Student: The target is a nucleic acid-binding protein from Streptomyces: MATTYEFPSDLLAGQEELHQVRAELSALLKRLPWSVEPMDGFSDDTGWRKVERPASPGWTEDEQAEVEKLRRREHELTVFVSTHRFWAEVAAADRVEARSRLKHVHETAAEGE

The starting design is an antibody Fv, numbered sequentially along each chain: VH: QVQLQESGPGLVKPSETLSLTCTVSGFPVFLSDLHWVRQAPGKGLEWLGVIRSNGGTSYNTPFTSRLTISVDTSKNQFSLKLSSVTAADTAVYYCAYERLTGTLHWGQGTLVTVSS VL: EIVLTQSPDFQSVTPKEKVTITCRASQSVSSKLHWYQQKPDQSPKLLIKHASTLESGIPSRFSGSGSGTDFTLTINSLEAEDAATYYCQQSRSTPWTFGQGTKLEIK

This is the structural model for those sequences.
């Protein structure tokens, strides 16, 4: 078989959902307080660097549940993509390139910039 | 499949700075809290600290004046620097990430010996 | 700081027997208590998460129970490969802490 492989539609959909879940998780983590547990504020000017942070109210139970849901889904999708039966159909010499192409499949929409 | 690999000098002189890097593959480091843990020869596990996905850090009390954890998202790496080391800092150093909140998935570990 | 105290420190055990290891926290950790197995010259491996949930790929002979301050790791039918040191770890609050470890040897 020549070197260009067509990805199964379920593998493509899984990879697309993985990118979306990772983006959603990243955005959520950036909005949340810096610590899951409530913590007092801290200020210390050590020799290495200044360490300063405001008090953290922690994460609510709903926020913790939302993060865990996204982390669970991210892991499920990572396993689905990495262990898909398609990879057994790809010659061993081609697998690194094919996996890299799959990881970057969403980037073709951005190439016009 | 996520892999973590520690790297850095295996021998550090007393009073100098121990510097280690953890290279992560299969997972973007900005999606997890990232930890360092060490184990002195024949001893138990000692949590050193965490750098959170938002950049915040928490260090174990004995290390607050000597320890810095940092992340380089462009290289998908995070690092440990421990200043003013003594023989008591001889240990296997592990990097780890939280796959689910609260749980650690560990690198292979690297022995660092502090000796003259 | 939350101190985790394991019992026993060491146990020599016969294959096929049931093994129980306990972990006691100095204050409540709710269910934020996890168990790891460490074989010589290897990194720790997650066995049980959140007190009682078995990690994927871990044999069903391992189980965990407890909440609050008292936790138990059970190996229902010990296999030779289970010779290792076992640690509990709490994630209720920083600094995160580990128990001192329980070493199991096969007799």

Where do they meet?

Tutor: The site spans two helical stretches of the target, around R22 to L29 and E68 to H75, along with a loop carrying W34 and E37 and a strand carrying R53. The heavy-chain CDRs supply most of the contacts. All structures and effects on binding here are computed, not measured.

Student: Taking the start as our working design, would light-chain T94->H be expected to raise or lower binding?

Tutor: Lower it, most likely, and by a lot. This CDR-L3 threonine hydrogen-bonds to target E37 through both backbone and side chain. The variant has no reliable pose, so I can only infer that the larger ring cannot reproduce the hydroxyl's geometry.

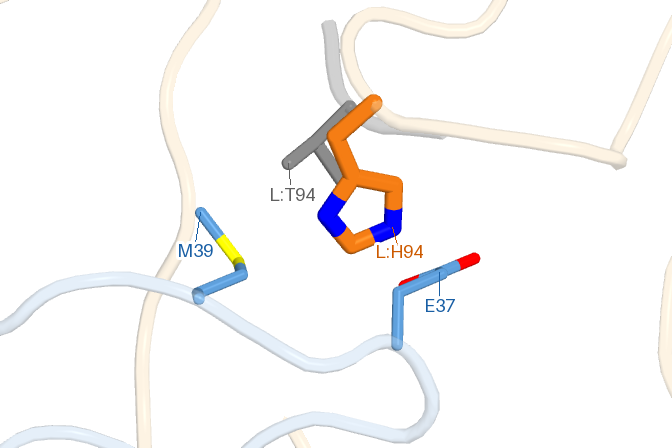
Light-chain T94->H beside target E37 and M39, with the old side chain gray, the new one orange and target residues blue. The close-ups each come from a single predicted structure, whose polar contacts are dashed; the text counts only contacts that most of the models share.

Student: Is heavy-chain S32->N expected to increase affinity?

Tutor: No; a large decrease is expected. The CDR-H1 serine only grazes target R71, yet with asparagine the antibody cannot be placed with confidence. So slight a contact does not explain the loss, though room may be limited here.

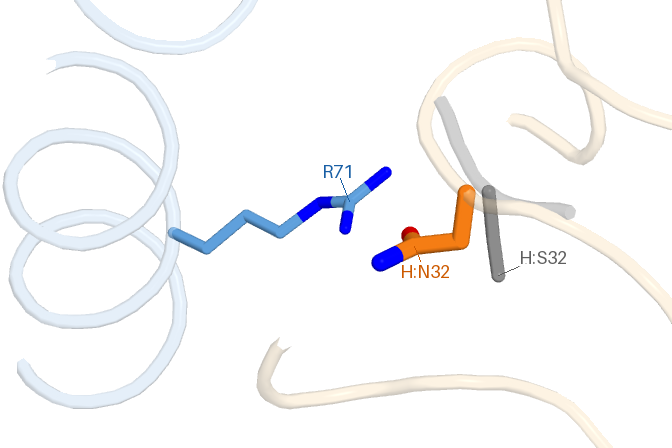
Heavy-chain S32->N beside target R71.

Student: Is the heavy-chain L31->D variant likely to gain or lose affinity?

Tutor: Likely to lose a great deal. This CDR-H1 leucine lies against target R22, L25 and S26, and no dependable complex emerges with aspartate. Despite the nearby arginine, a short, charged group probably makes a poor substitute for hydrophobic packing on the helix.

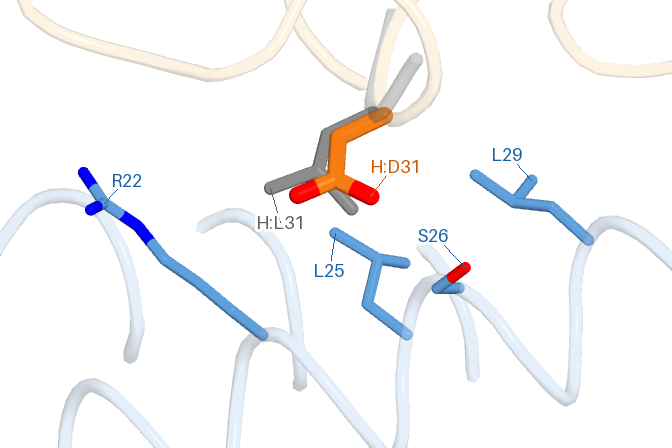
Heavy-chain L31->D laid onto the earlier pose, with target R22, L25, S26 and L29.

Student: Would heavy-chain L100->G raise or lower predicted binding?

Tutor: Lower it sharply, most likely. The CDR-H3 leucine rests against target R71, while the glycine variant has no settled pose. Arginine's long stem offers a packing surface, and glycine presumably gives that up while also loosening the loop.

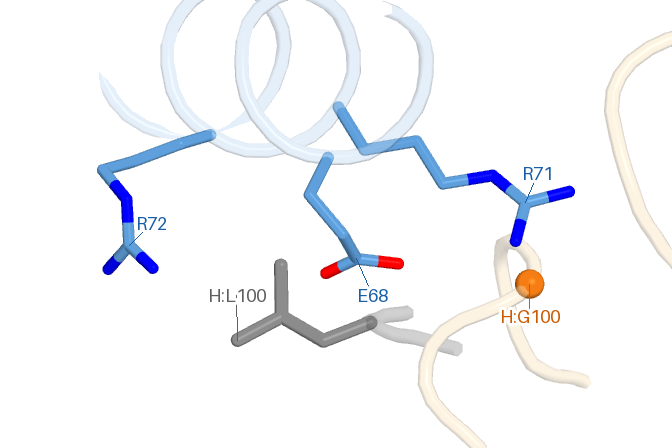
Heavy-chain L100->G laid onto the earlier pose, with target E68, R71 and R72.

Student: Should we expect higher affinity from heavy-chain T101->E?

Tutor: No; a steep drop is expected. This CDR-H3 threonine hydrogen-bonds to target E68 and R71, and its backbone also bonds to E68. Glutamate leaves the pose uncertain, plausibly because it is too long for that network and brings negative charge toward target E68.

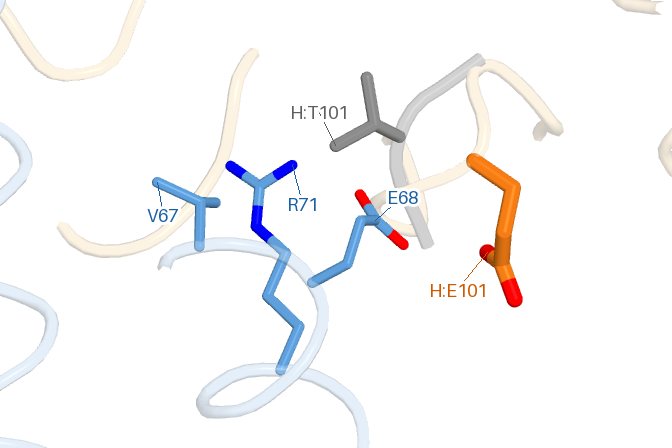
Heavy-chain T101->E laid onto the earlier pose, with target V67, E68 and R71.

Student: How would you assess heavy-chain R52->G, as a gain or a loss?

Tutor: Likely a large loss of affinity. The CDR-H2 arginine packs against target W34 and hydrogen-bonds to its backbone, though it sits near the similarly charged target R53. Glycine yields no convincing pose, suggesting that those contacts outweigh any repulsion.

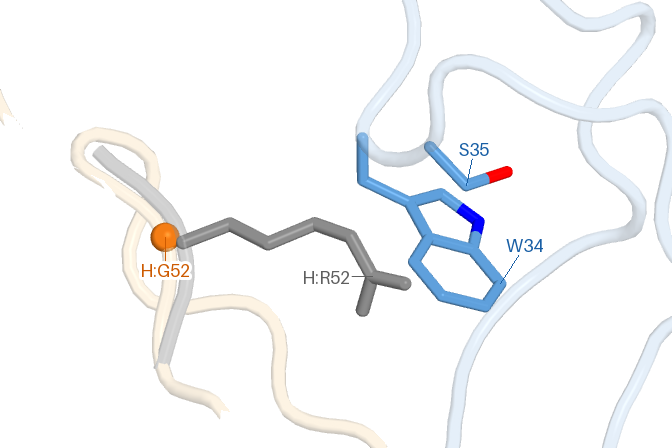
Heavy-chain R52->G laid onto the earlier pose, with target W34 and S35.

Student: Relative to the working design, would heavy-chain P28->Y be expected to raise or lower binding?

Tutor: Lower it greatly, most likely. The proline sits against target R22, and the variant cannot be positioned reliably. Tyrosine can pair well with arginine, but proline's compact, rigid ring may be what holds CDR-H1 in shape.

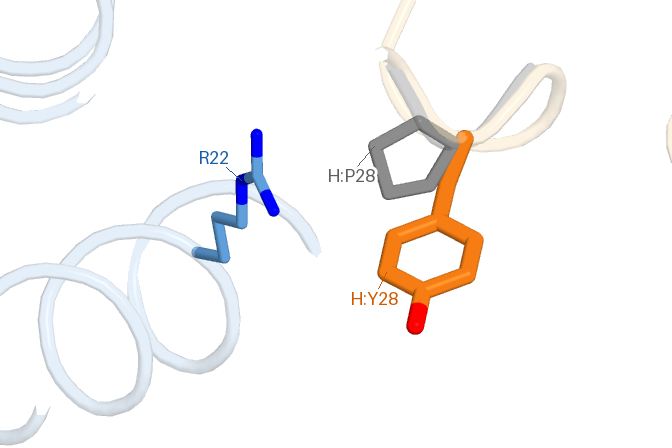
Heavy-chain P28->Y laid onto the earlier pose, with target R22.

Student: Is heavy-chain F27->Y expected to increase affinity?

Tutor: No; a large decrease is expected. The CDR-H1 phenylalanine leans on target E74, and adding just a hydroxyl leaves no trustworthy pose. Perhaps that polar tip lacks either space or a hydrogen-bonding partner.

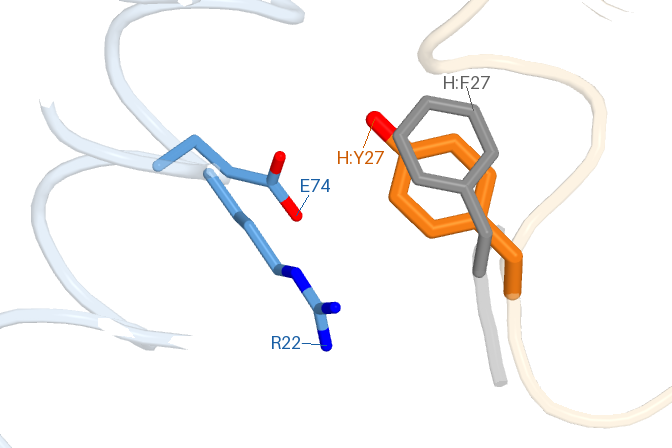
Heavy-chain F27->Y beside target R22 and E74.

Student: Is the heavy-chain D33->K variant likely to gain or lose affinity?

Tutor: Likely neither; affinity probably holds. The CDR-H1 aspartate brushes target R71, whereas lysine brushes target K69 in a different pose. Because the antibody moves, this says little about charge preference in the original arrangement. The start remains the working design.

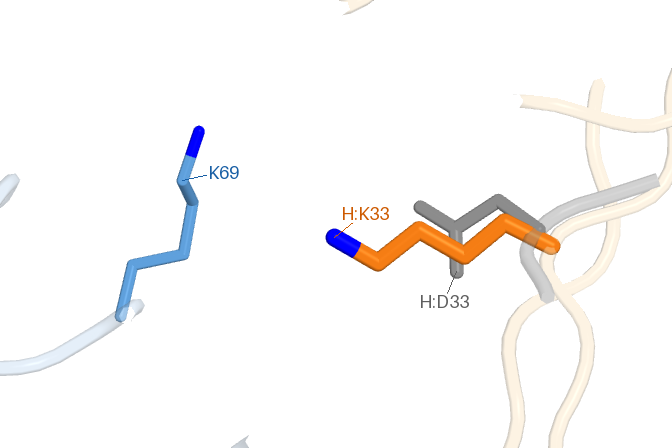
Heavy-chain D33->K beside target K69, with the old binder laid onto the new pose.

Student: Would heavy-chain F30->Y raise or lower predicted binding?

Tutor: Raise it, most likely. Both rings lie against target S26 from CDR-H1, so the contacts do not explain the gain. A hydroxyl might simply suit these polar surroundings. This variant becomes the working design.

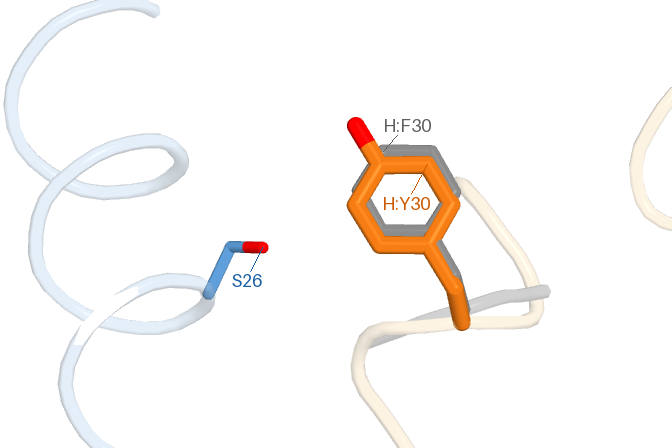
Heavy-chain F30->Y beside target S26.

Student: Is heavy-chain S53->H expected to increase affinity over that design?

Tutor: Yes, an increase is expected. In the working design, this CDR-H2 serine hardly reaches target L29. Histidine hydrogen-bonds to that residue's backbone and packs against both it and target W34. Its polar ring appears to fill space that serine leaves open, and the replacement is kept.

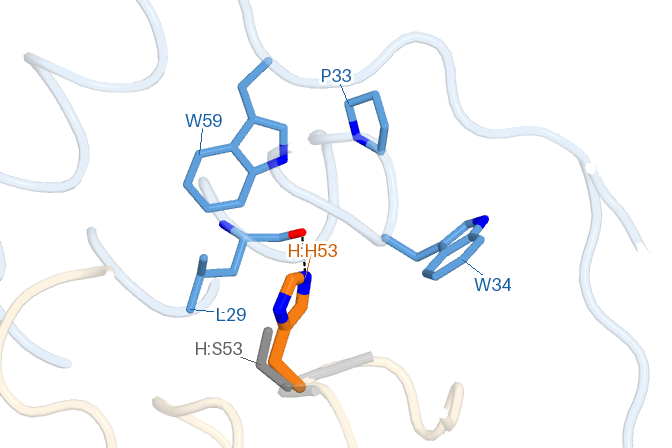
Heavy-chain S53->H among target L29, P33, W34 and W59.

Student: How about heavy-chain R99->F, a likely gain or loss?

Tutor: Likely a loss of affinity, so arginine stays. Either side chain packs against target H75, but with phenylalanine, heavy-chain L100 loses its packing on target R71 and heavy-chain T101 loses its hydrogen bond to it. The replacement seems to disturb its CDR-H3 neighbours while keeping its own contact.

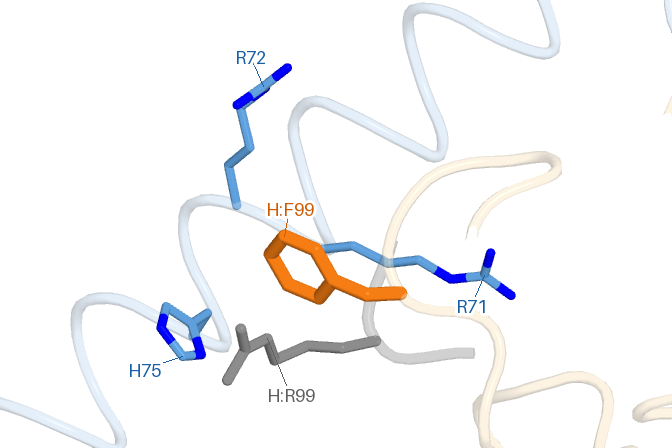
Heavy-chain R99->F beside target R71, R72 and H75.

Student: Would heavy-chain H53->Y be expected to raise or lower binding?

Tutor: Lower it substantially, most likely. Tyrosine keeps the hydrogen bond and packing at target L29, adds a bond to the backbone of target P33, and packs against target W59 instead of W34. The longer ring may fit less well, or the W34 contact may matter more than the added bond. Histidine stays.

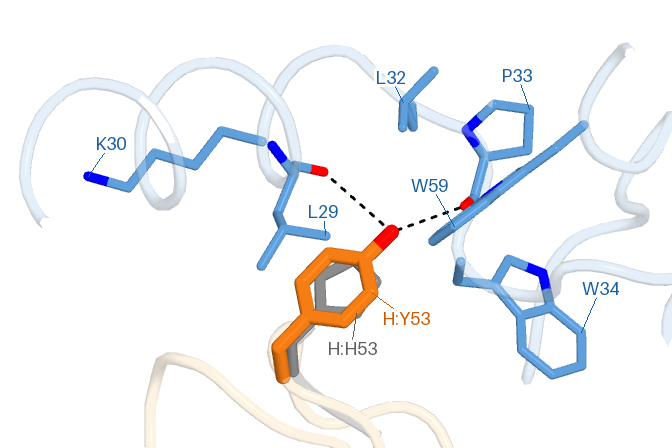
Heavy-chain H53->Y among target L29, P33, W34 and W59.

Student: Should heavy-chain S58->T increase predicted affinity?

Tutor: No; little change is expected. The CDR-H2 serine hydrogen-bonds to target R53, while threonine only skims target W34, M39 and R53. Either that bond contributes little or the light contacts compensate. The working design keeps serine.

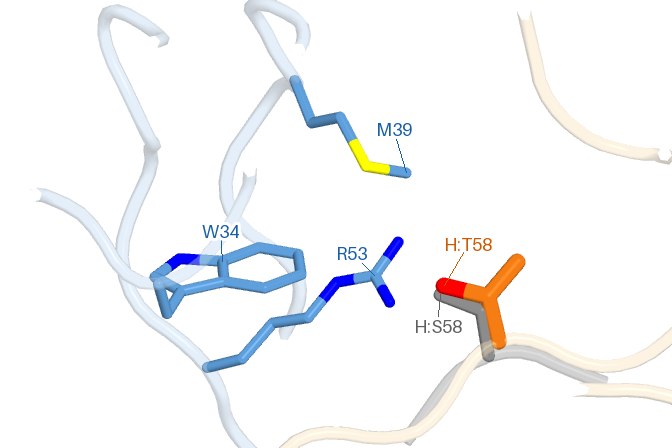
Heavy-chain S58->T beside target W34, M39 and R53.

Student: Is the heavy-chain G56->S variant likely to gain or lose affinity?

Tutor: Likely to gain. The CDR-H2 glycine has no consistent target contact, whereas serine rests against target W34, probably extending the packing around that ring. Elsewhere, light-chain K49 no longer sits close to target R72, which may ease repulsion. The replacement is kept.

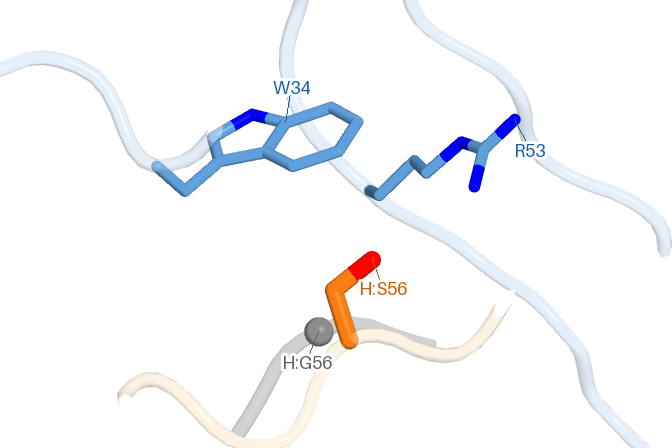
Heavy-chain G56->S beside target W34 and R53.

Student: Which design comes out best overall?

Tutor: The one carrying heavy-chain F30->Y, S53->H and G56->S. It has a confidently modelled interface and is predicted to bind far better than the start: VH: QVQLQESGPGLVKPSETLSLTCTVSGFPVYLSDLHWVRQAPGKGLEWLGVIRHNGSTSYNTPFTSRLTISVDTSKNQFSLKLSSVTAADTAVYYCAYERLTGTLHWGQGTLVTVSS VL: EIVLTQSPDFQSVTPKEKVTITCRASQSVSSKLHWYQQKPDQSPKLLIKHASTLESGIPSRFSGSGSGTDFTLTINSLEAEDAATYYCQQSRSTPWTFGQGTKLEIK

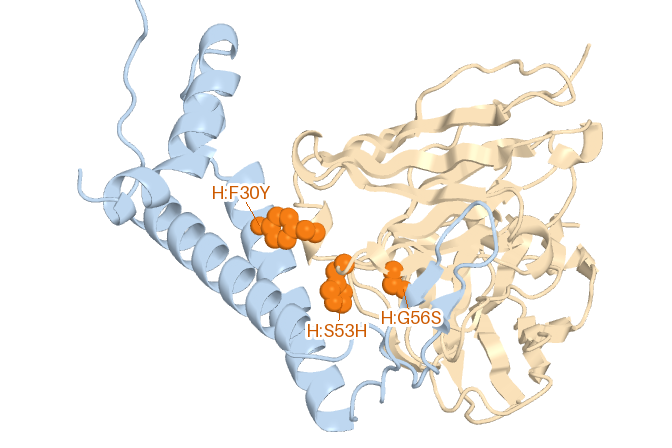
The whole final complex, with the target pale blue, the binder pale orange and side chains that differ from the start as orange spheres.

Student: What does this target want from a binder?

Tutor: Along the helices, the predictions favor nonpolar packing from heavy-chain F27, P28, L31 and L100, with a small hydroxyl side chain at heavy-chain 101 bridging target E68 and R71. They also prefer tyrosine at heavy-chain 30 and arginine at heavy-chain 99 over phenylalanine at either.

At the loop, they favor surrounding target W34 with heavy-chain R52, H53 and S56, the histidine also bonding to the backbone of target L29, while light-chain T94 holds target E37.

They argue against acidic residues at heavy-chain 31 and 101, glycine at heavy-chain 52 and 100, tyrosine at heavy-chain 27, 28 and 53, asparagine at heavy-chain 32, and histidine at light-chain 94. Added bulk is favored where it appears to fill a gap while preserving the contacts around it.